# Reading a minibinder's interface with an InsQ/TnpB endonuclease

The surface this binder covers is made of helices and neighbouring loops, where phenylalanine and leucine side chains lie beside arginines, lysines and exposed backbone. It belongs to the target, an RNA-guided endonuclease of the InsQ/TnpB family from Actinomycetes.

Target sequence: MELRCTFRLEPGPGARASLARAFGCARVVWNDALTVRRAAFAAGLPFPRTAELSKSLITQAKRTTQRAWLADVSSVPLQQALRDQDRAWRAFFDSLKGSRKGAKVGAPAAESRKDSRQSVRFTSNAGWKITPAGKLSLPKIGHIPVRWSRQLPCTPSSVTVIRDGAGRYFVRTSIISSPPSWSEKTNRSPWRH

Starting minibinder, 83 residues: EIDWKGWIAFIGVTKEGDKFRPYFIQEPKDYNDDNADDPNDPERYFQRVALLSKKEAKALVKERIKEFRSKGIEIIFKNEFNQ

Co-folded model of the target and the binder:
């Protein structure tokens, strides 16, 4: 079960500049992945997996003149952009073959700097935290004051930073259910069967 | 070299204006989308070609069905040429 709460962020000028770089890098990685996947689909090649694209479009790309600036931001939201696109493509495939209920799902599209809403996601163990003073600490961005409207029941598993069309900033926290206690208390192997 | 035994191909077209875009999805029969992020999941093939005339798209689909049958792949064809 996943609990989602959204809180207003108040980033200063430095944090806003760092967030703009993170949004831009995530957008470029998304668009680079789209180009690679479209070419593979035209050629009938295997579906490019997130692990392959992370290596080529993030790790190795940082070593090129054209993409060295990707090193200026955390790689975590860049990897999440690749994973999000992977999910979007899989949803499109499933829509085509009829294994998905609901409205038709279109193929993923390029992201524009002019898009009204921009976001980046940081997963668990990715170097983000809530400081004792209640600020959101993000790698290579810094500490951002949060307008807490309620207490969280526990540390979130992931956080998504959002800039909306009006230029307002938010953090969306995601808290997942704990694993069943039998796996933690009974033995080291959950099931034989 | 891929062993195609136990695989399935979904074949169809999308109509875009007066033209058609064939697609071919090849995956294992036991493919589980819930495990899509597992790096040990089997590969999945997706081909989506250029827009073609109705006649060209039908010819390509017929050729690909023949090719998949020769490899022993089970086929599900979604015939949407007359939508």
């Amino acid at each position: 079960m996943e609990l989602r709460c959204t809180f207003r962020l108040e980033p200063g000028p430095g944090a806003r500049a760092s967030l703009a770089r993170a949004f831009g890098c995530a957008r470029v990685v998304w668009n680079d992945a789209l180009t690679v996947r479209r070419a593979a689909f035209a050629a009938g090649l295997p579906f490019p997996r997130t692990a392959e694209l992370s290596k080529s479009l993030i790790t190795q790309a940082k070593r090129t003149t054209q993409r060295a600036w990707l090193a200026d931001v955390s790689s975590v939201p860049l990897q999440q952009a690749l994973r999000d696109q992977d999910r979007a493509w899989r949803a499109f495939f499933d829509s085509l073959k009829g294994s998905r209920k609901g409205a038709k799902v279109g193929a993923p599209a390029a992201e524009s700097r002019k898009d009204s809403r921009q976001s980046v996601r940081f997963t668990s163990n990715a170097g983000w935290k809530i400081t004792p003073a209640g600020k959101l600490s993000l790698p290579k961005i810094g500490h951002i004051p949060v307008r807490w409207s309620r207490q969280l029941p526990c540390t979130p598993s992931s956080v998504t930073v959002i800039r909306d069309g009006a230029g307002r900033y938010f953090v969306r926290t995601s808290i997942i259910s704990s694993p069943p206690s039998w796996s933690e208390k009974t033995n080291r192997s959950p099931w034989r069967h | 070299e891929i062993d195609w035994k136990g695989w399935i191909a979904f074949i169809g077209v999308t109509k875009e204006g007066d033209k058609f875009r064939p697609y071919f999805i090849q995956e294992p029969k036991d493919y589980n989308d819930d495990n899509a992020d597992d790096p040990n999941d089997p590969e999945r093939y997706f081909q989506r070609v250029a827009l073609l005339s109705k006649k060209e798209a039908k010819a390509l689909v017929k050729e690909r069905i023949k090719e998949f049958r020769s490899k022993g792949i089970e086929i599900i064809f979604k015939n949407e040429f007359n939508q």

All structures and binding outcomes described here come from a structure prediction model, and none has been measured. Each variant is built on the current lead, the best design so far, and compared with it. Target residues are always marked as such, and all others are the binder's.

## Arg44 to Lys

Computed against the starting design, Arg44 to Lys is negative for binding. This loop arginine pairs its backbone with target Phe47, rests on target Phe93 and forms a salt bridge with target Asp94, although the like charges of target Arg90 and Lys97 are close. Lysine keeps the charge but changes the shape. The variant cannot be placed reliably on the target, so the cause is unclear.

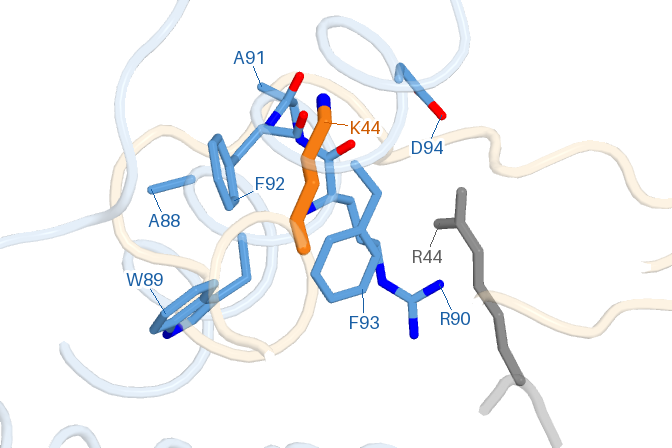
Arg44 to Lys, overlaid on the earlier pose near target Arg90, Phe93 and Asp94, with the old side chain gray, the new one orange and target residues blue. Dashes in these pictures mark polar contacts in a single prediction; the text counts only contacts that most of the models share.

## Tyr31 to Thr

The Tyr31 to Thr variant is predicted to bind less avidly than the current lead. Tyr31 reaches from a loop to hydrogen bond with target Arg90. Threonine also has a hydroxyl but is short and branched. With no dependable pose, lost reach cannot be told apart from a change in the loop's shape.

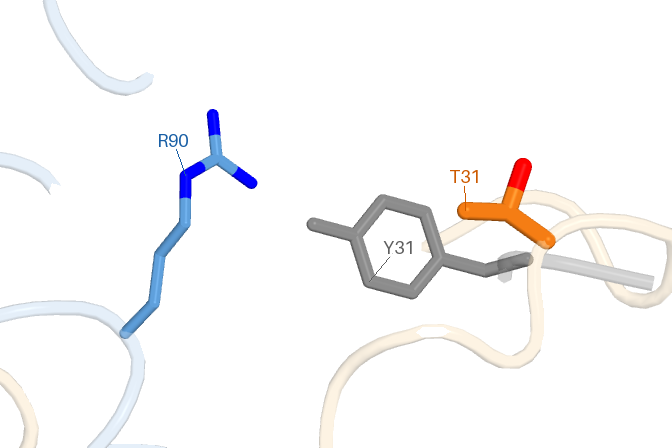
Tyr31 to Thr, overlaid on the earlier pose beside target Arg90.

## Glu27 to Gln

The Glu27 to Gln variant's affinity is estimated to be far lower than the current lead's. Glu27, on strand 2, forms a salt bridge with target Lys97. Glutamine is similar in size but neutral, which suggests that the charge matters, though the variant's position on the target is uncertain.

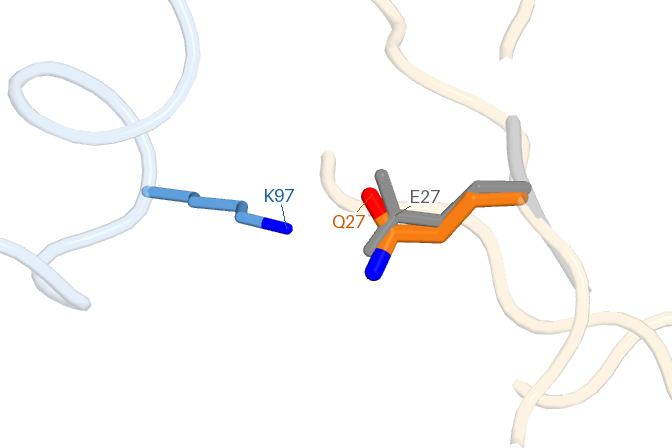
Glu27 to Gln, overlaid on the earlier pose beside target Lys97.

## Phe10 to Trp, Tyr31 to Phe, Pro39 to Glu and Phe46 to Ala

Following these edits, the binder is expected to bind far less tightly. In the lead, Phe10 on strand 1 lies against target Lys97, Tyr31 bonds to target Arg90, and Pro39 in the loop grazes target Arg49. Phe46, on strand 3, sits among target Phe41, Phe92, Phe93 and Leu96. The edits enlarge a ring, remove a hydroxyl, add a charge and delete another ring. No convincing complex emerges, and no single edit can be blamed.

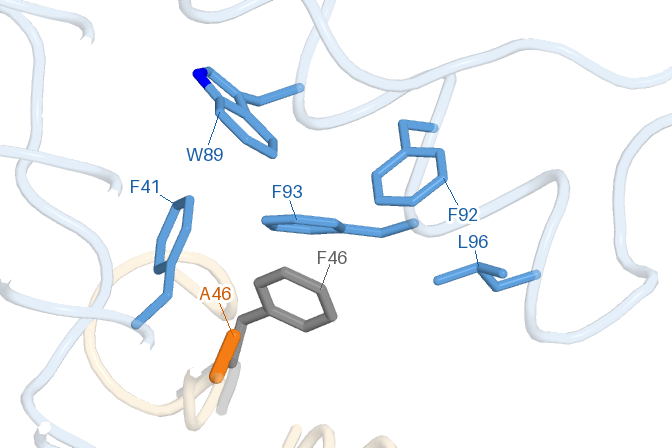
Phe46 to Ala, overlaid on the earlier pose among target Phe41, Phe92, Phe93 and Leu96.

## Asp41 to Ser

Computed against the current lead, Asp41 to Ser is strongly positive for binding. Both residues hydrogen bond to target Arg49 through their backbone, so the differences lie elsewhere in the loop. Ala36 gains a backbone hydrogen bond to target Arg49, Glu43 moves from target Pro46 to target Phe47 and Arg49, and Asp37 stops packing against target Arg83.

Removing a charge from this very acidic loop may ease repulsion within it and let it settle against the target. Ser41 is carried forward.

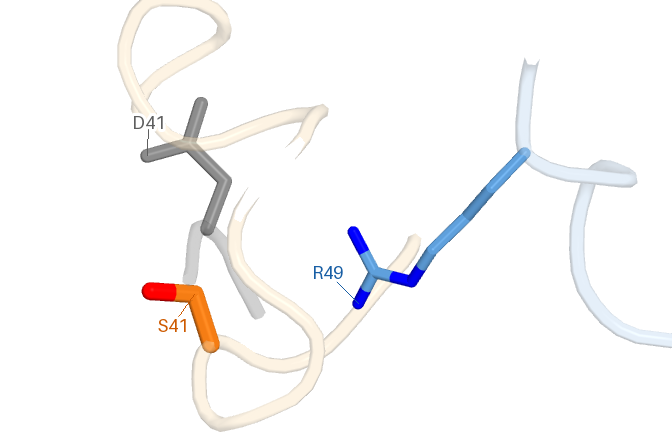
Asp41 to Ser beside target Arg49.

## Thr14 to Leu, Glu43 to Pro, Arg44 to Ile and Phe46 to Ala

This variant is predicted to bind more avidly than the current lead. On strand 1, Leu14 packs against target Leu96, which threonine only brushes. Pro43 gives up glutamate's salt bridge with target Arg90 and trades target Phe47 for target Pro46, still touching target Arg49. Ile44 keeps the backbone bond to target Phe47 and rests on target Phe93. It loses the salt bridge with target Asp94, but also takes a positive charge away from target Arg90 and Lys97. Ala46, though small, still meets target Phe41 and Phe93.

Elsewhere, Ile25 gains contact with target Leu96 and Lys97, and Gln47 with target Ala43. The Tyr31 and Ala36 hydrogen bonds disappear, as does the close approach of Asp33 to the like-charged target Asp94. More nonpolar packing and less repulsion plausibly explain the gain, but the credit belongs to the group. All four edits are carried forward.

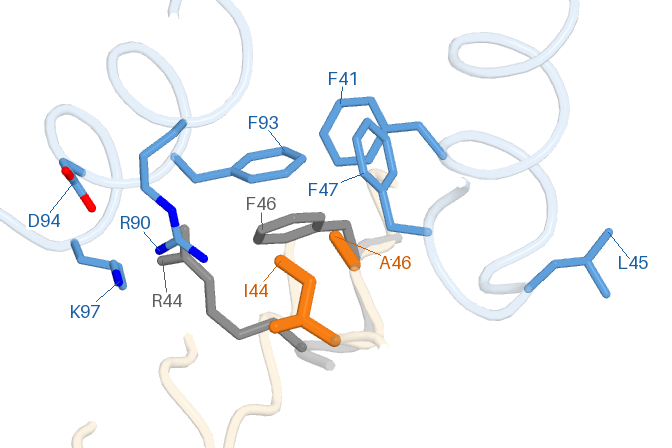
Phe46 to Ala and Arg44 to Ile near target Phe41, Phe47, Arg90, Phe93, Asp94 and Lys97.

## Ala46 to Glu

The Ala46 to Glu variant's affinity is estimated to be far below the current lead's. Alanine sits against target Phe41 and Phe93, and the glutamate variant finds no trustworthy pose. A carboxylate would probably have to shed water beside these rings, with no opposite charge to compensate.

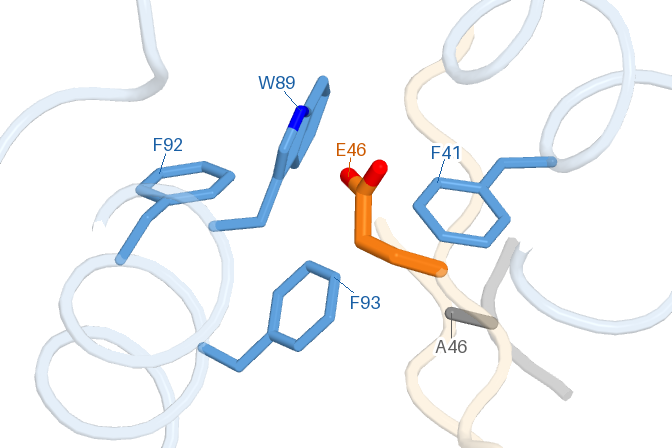
Ala46 to Glu among target Phe41, Trp89, Phe92 and Phe93.

## Ile25 to Leu, Ala36 to Val, Ala46 to Gly and Arg48 to Val

Following these edits, the binder is predicted to bind much less tightly. On strand 2, Leu25 keeps target Phe93 but loses target Leu96 and Lys97. Gly46 only skims the surface where alanine packs against target Phe41 and Phe93. Further along strand 3, Val48 touches target Phe92 but lacks arginine's backbone bond and packing with target Phe41, and Gln47 loses target Ala43.

New contacts do not compensate: Val36 with target Arg90, Pro39 with target Arg49 and Tyr45 with target Leu45. The strands seem to fit the hydrophobic patch less well, though the edits' effects cannot be separated.

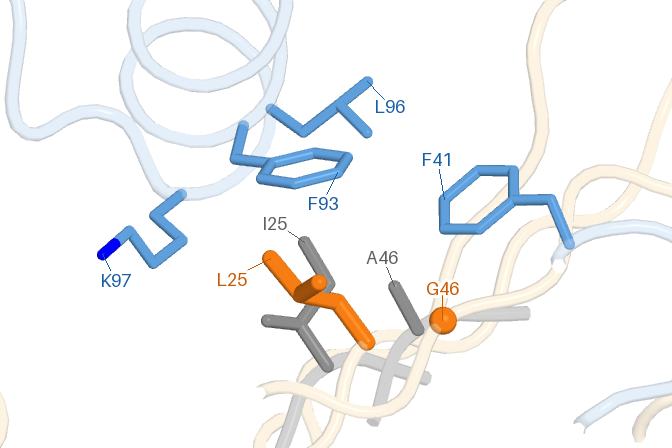
Ile25 to Leu and Ala46 to Gly near target Phe41, Phe93, Leu96 and Lys97.

## Gln47 to Trp

Computed against the current lead, Gln47 to Trp is negative for binding. At this strand 3 position, both residues hydrogen bond to the backbone of target Ala42 and lie against target Ala43 and Gly44. The large ring finds no new partner, and the contacts do not explain the loss.

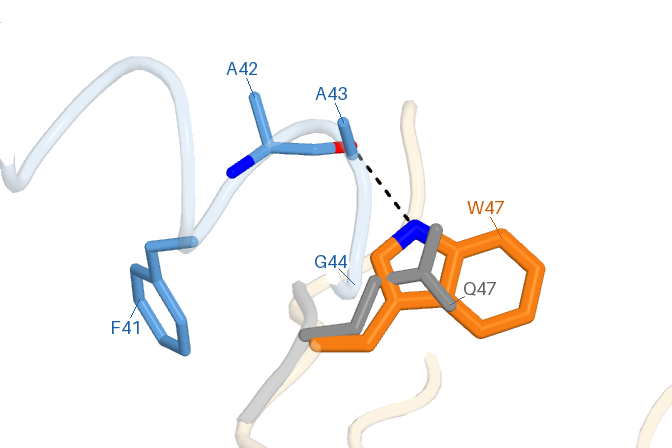
Gln47 to Trp beside target Phe41, Ala42, Ala43 and Gly44.

## Gly12 to Ile

The Gly12 to Ile variant is expected to bind more avidly than the current lead. Glycine on strand 1 has no lasting contact with the target, whereas isoleucine reaches target Leu96. Tyr23 gains packing with target Phe41, Lys78 bonds to the backbone of target Lys97, and Glu80 forms a salt bridge with target Lys104. In exchange, Leu14 leaves target Leu96, and Tyr23 and Gln47 lose their hydrogen bonds to the target's backbone.

Isoleucine probably fills a nonpolar gap, and its branched side chain may also steady the strand. Ile12 is carried forward.

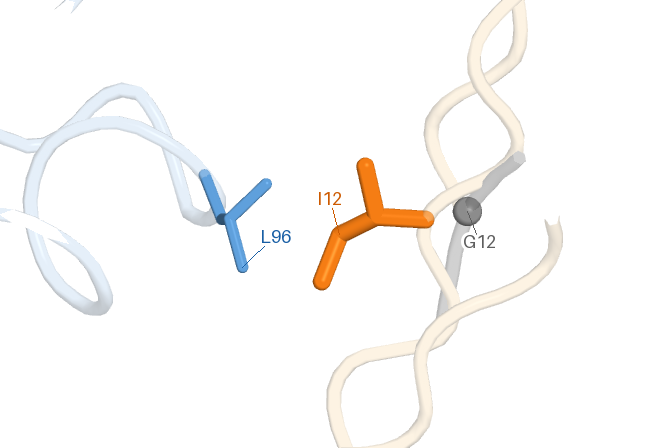
Gly12 to Ile beside target Leu96.

## Asp38 to Phe, Ile44 to Trp, Gln47 to Tyr and Arg48 to Val

This variant's affinity is estimated to be far lower than the current lead's. In the lead, the backbones of Asp38, Ile44 and Arg48 bond to target Arg49, Phe47 and Phe41 respectively, while Gln47 covers target Ala43 and Gly44. The new aromatic rings may crowd this close approach, but without a reliable pose that remains a guess.

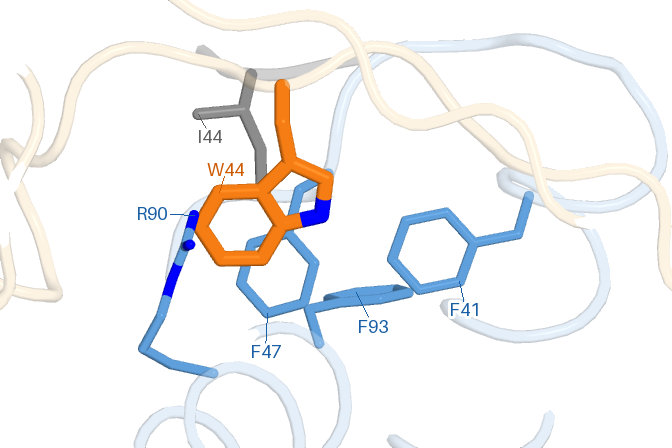
Ile44 to Trp near target Phe41, Phe47, Arg90 and Phe93.

## Arg48 to Ala

Following Arg48 to Ala, the binder is predicted to bind about as tightly as the current lead. Alanine preserves both the backbone hydrogen bond and the packing with target Phe41, so arginine's length and charge appear dispensable. A tie leaves the lead unchanged.

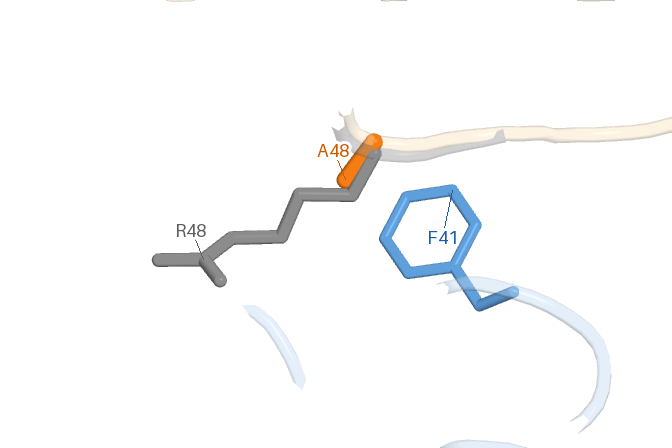
Arg48 to Ala beside target Phe41.

## Phe10 to Tyr

Computed against the current lead, Phe10 to Tyr is essentially flat for binding. Either ring lies against target Lys97, whose side chain offers a nonpolar stretch below its charged tip. The added hydroxyl seems to contribute little, and Phe10 stays.

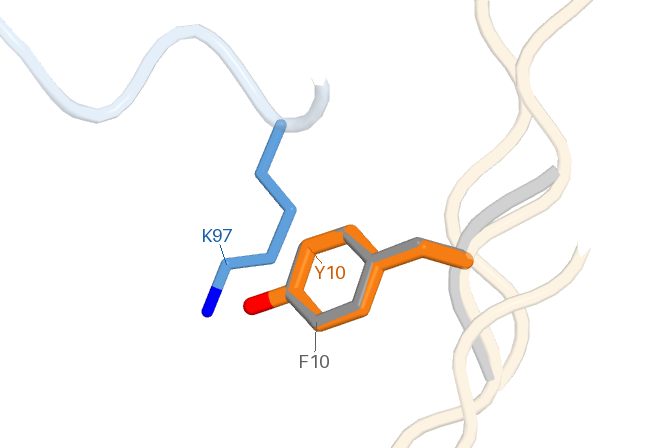
Phe10 to Tyr beside target Lys97.

## Arg48 to Gln

The Arg48 to Gln variant is expected to bind about as well as the current lead. Like alanine, glutamine retains the backbone bond and packing with target Phe41, supporting the idea that this position works mainly through its backbone.

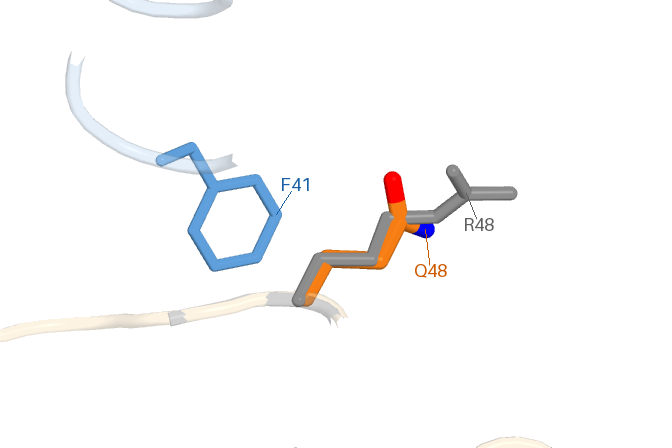
Arg48 to Gln beside target Phe41.

## Ala36 to Asp

The Ala36 to Asp variant's affinity is estimated to be close to the current lead's. Alanine only brushes target Arg49 and Arg90, while aspartate brings a like charge near target Asp86. Asp33 loses its salt bridge with target Arg90 and Glu27 gains one there. Asp37 also pairs with target Arg83, and the Asn35 backbone bonds to target Arg49. These changes may roughly cancel, and Ala36 stays.

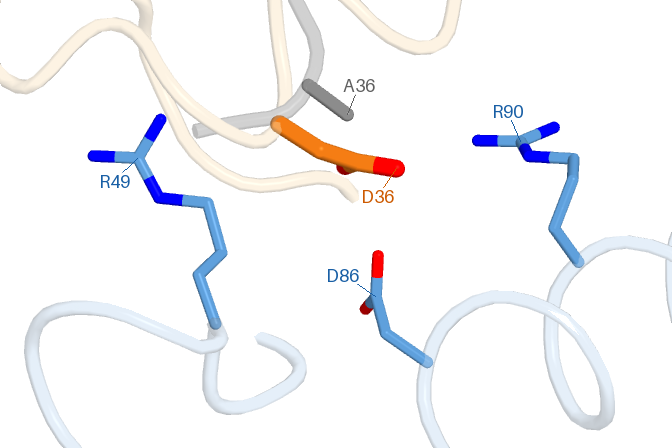
Ala36 to Asp near target Arg49, Asp86 and Arg90.

## Ile44 to Met

Following Ile44 to Met, modelled binding is about as tight as the current lead's. Methionine, also nonpolar, keeps the backbone bond to target Phe47 and the contact with target Phe93. Added loop contacts, from Ala36 to target Arg49 and from Asp37 to target Ala51, bring no clear benefit.

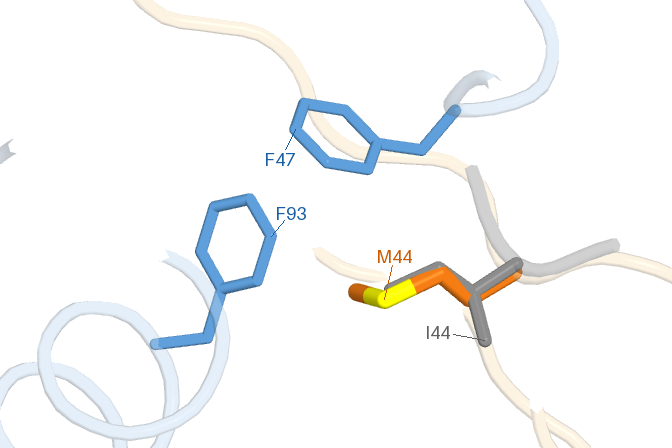
Ile44 to Met beside target Phe47 and Phe93.

## Phe10 to Trp, Ser41 to Ala, Arg48 to Gln and Ala59 to Lys

Computed against the current lead, this combination is about flat for binding. Trp10 still lies against target Lys97, Ala41 keeps the backbone bond to target Arg49, and Gln48 holds target Phe41 as arginine does. Position 59, in helix 1, makes no lasting target contact either way. Ile12 replaces Ile25 against target Lys97, and the Asn35 and Ala36 backbones bond to target Arg49. In this company at least, the Ser41 hydroxyl appears unnecessary.

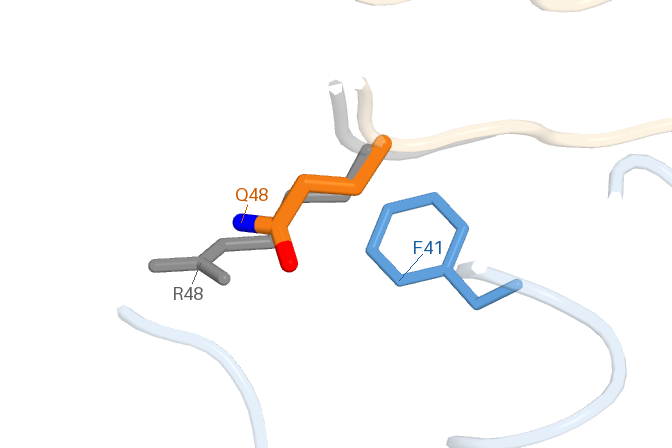
Arg48 to Gln in the combined variant, beside target Phe41.

## Phe10 to Gln, Ile25 to Asp, Arg48 to Tyr and Lys78 to Tyr

This variant is predicted to bind far less avidly than the current lead. It replaces the ring against target Lys97, the isoleucine against target Phe93, Leu96 and Lys97, the arginine beside target Phe41, and the strand 4 lysine that bonds to the target's backbone. No credible pose results. A charge at the nonpolar position 25 is a reasonable suspect, but that edit is not tested alone.

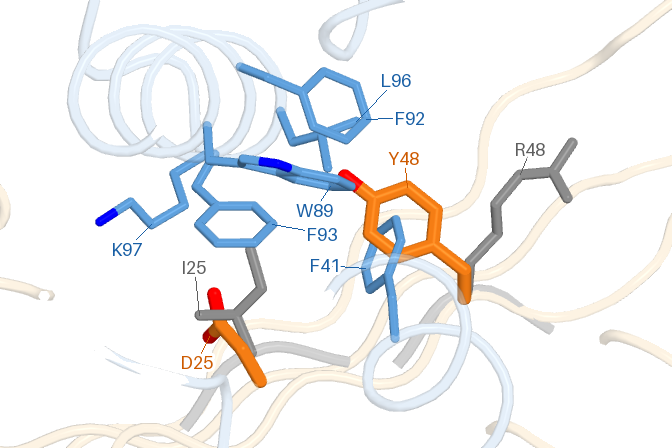
Arg48 to Tyr and Ile25 to Asp, overlaid on the earlier pose near target Phe41, Phe92, Phe93, Leu96 and Lys97.

## The final design and what the target wants

The best design overall is the Gly12 to Ile variant, which also carries Thr14 to Leu, Asp41 to Ser, Glu43 to Pro, Arg44 to Ile and Phe46 to Ala. Its predicted binding is far better than the starting design's, and its interface is modelled with confidence.

Final sequence: EIDWKGWIAFIIVLKEGDKFRPYFIQEPKDYNDDNADDPNSPPIYAQRVALLSKKEAKALVKERIKEFRSKGIEIIFKNEFNQ

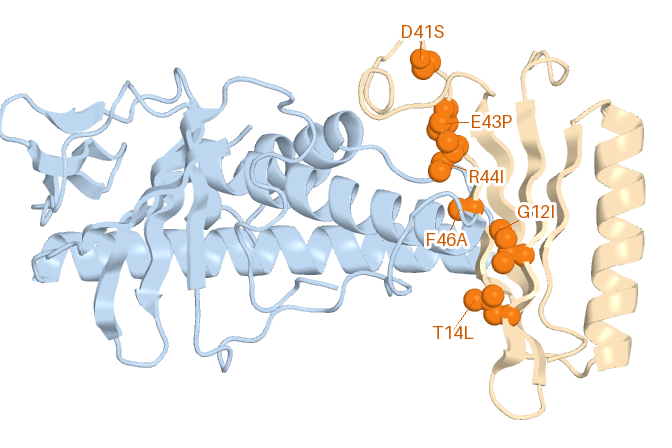
The whole final complex, with the target pale blue, the binder pale orange and side chains that differ from the start as orange spheres.

The predictions favor nonpolar cover for target Phe41, Phe93 and Leu96. This comes from isoleucine at 12 and 25, Tyr23, isoleucine or methionine at 44, and position 46, where alanine suffices. Beside target Lys97, they favor an aromatic ring at 10 and a negative charge at 27. Asp33 and Glu80 add salt bridges with target Arg90 and Lys104, though neither is tested by an edit.

Backbone hydrogen bonds carry much of the rest, joining positions 38 and 41 to target Arg49, 44 to target Phe47, and 48 to target Phe41. A small neutral residue is favored at 41, while arginine, alanine and glutamine serve about equally at 48.

The predictions argue most strongly against glutamate at 46 and against swapping Glu27 for neutral glutamine. They also disfavor tryptophan at 47 and, in the starting design, threonine at 31 and lysine at 44. Combinations that thin the hydrophobic packing, put a charge into it or add several bulky rings near the backbone bonds are all predicted to bind far less well.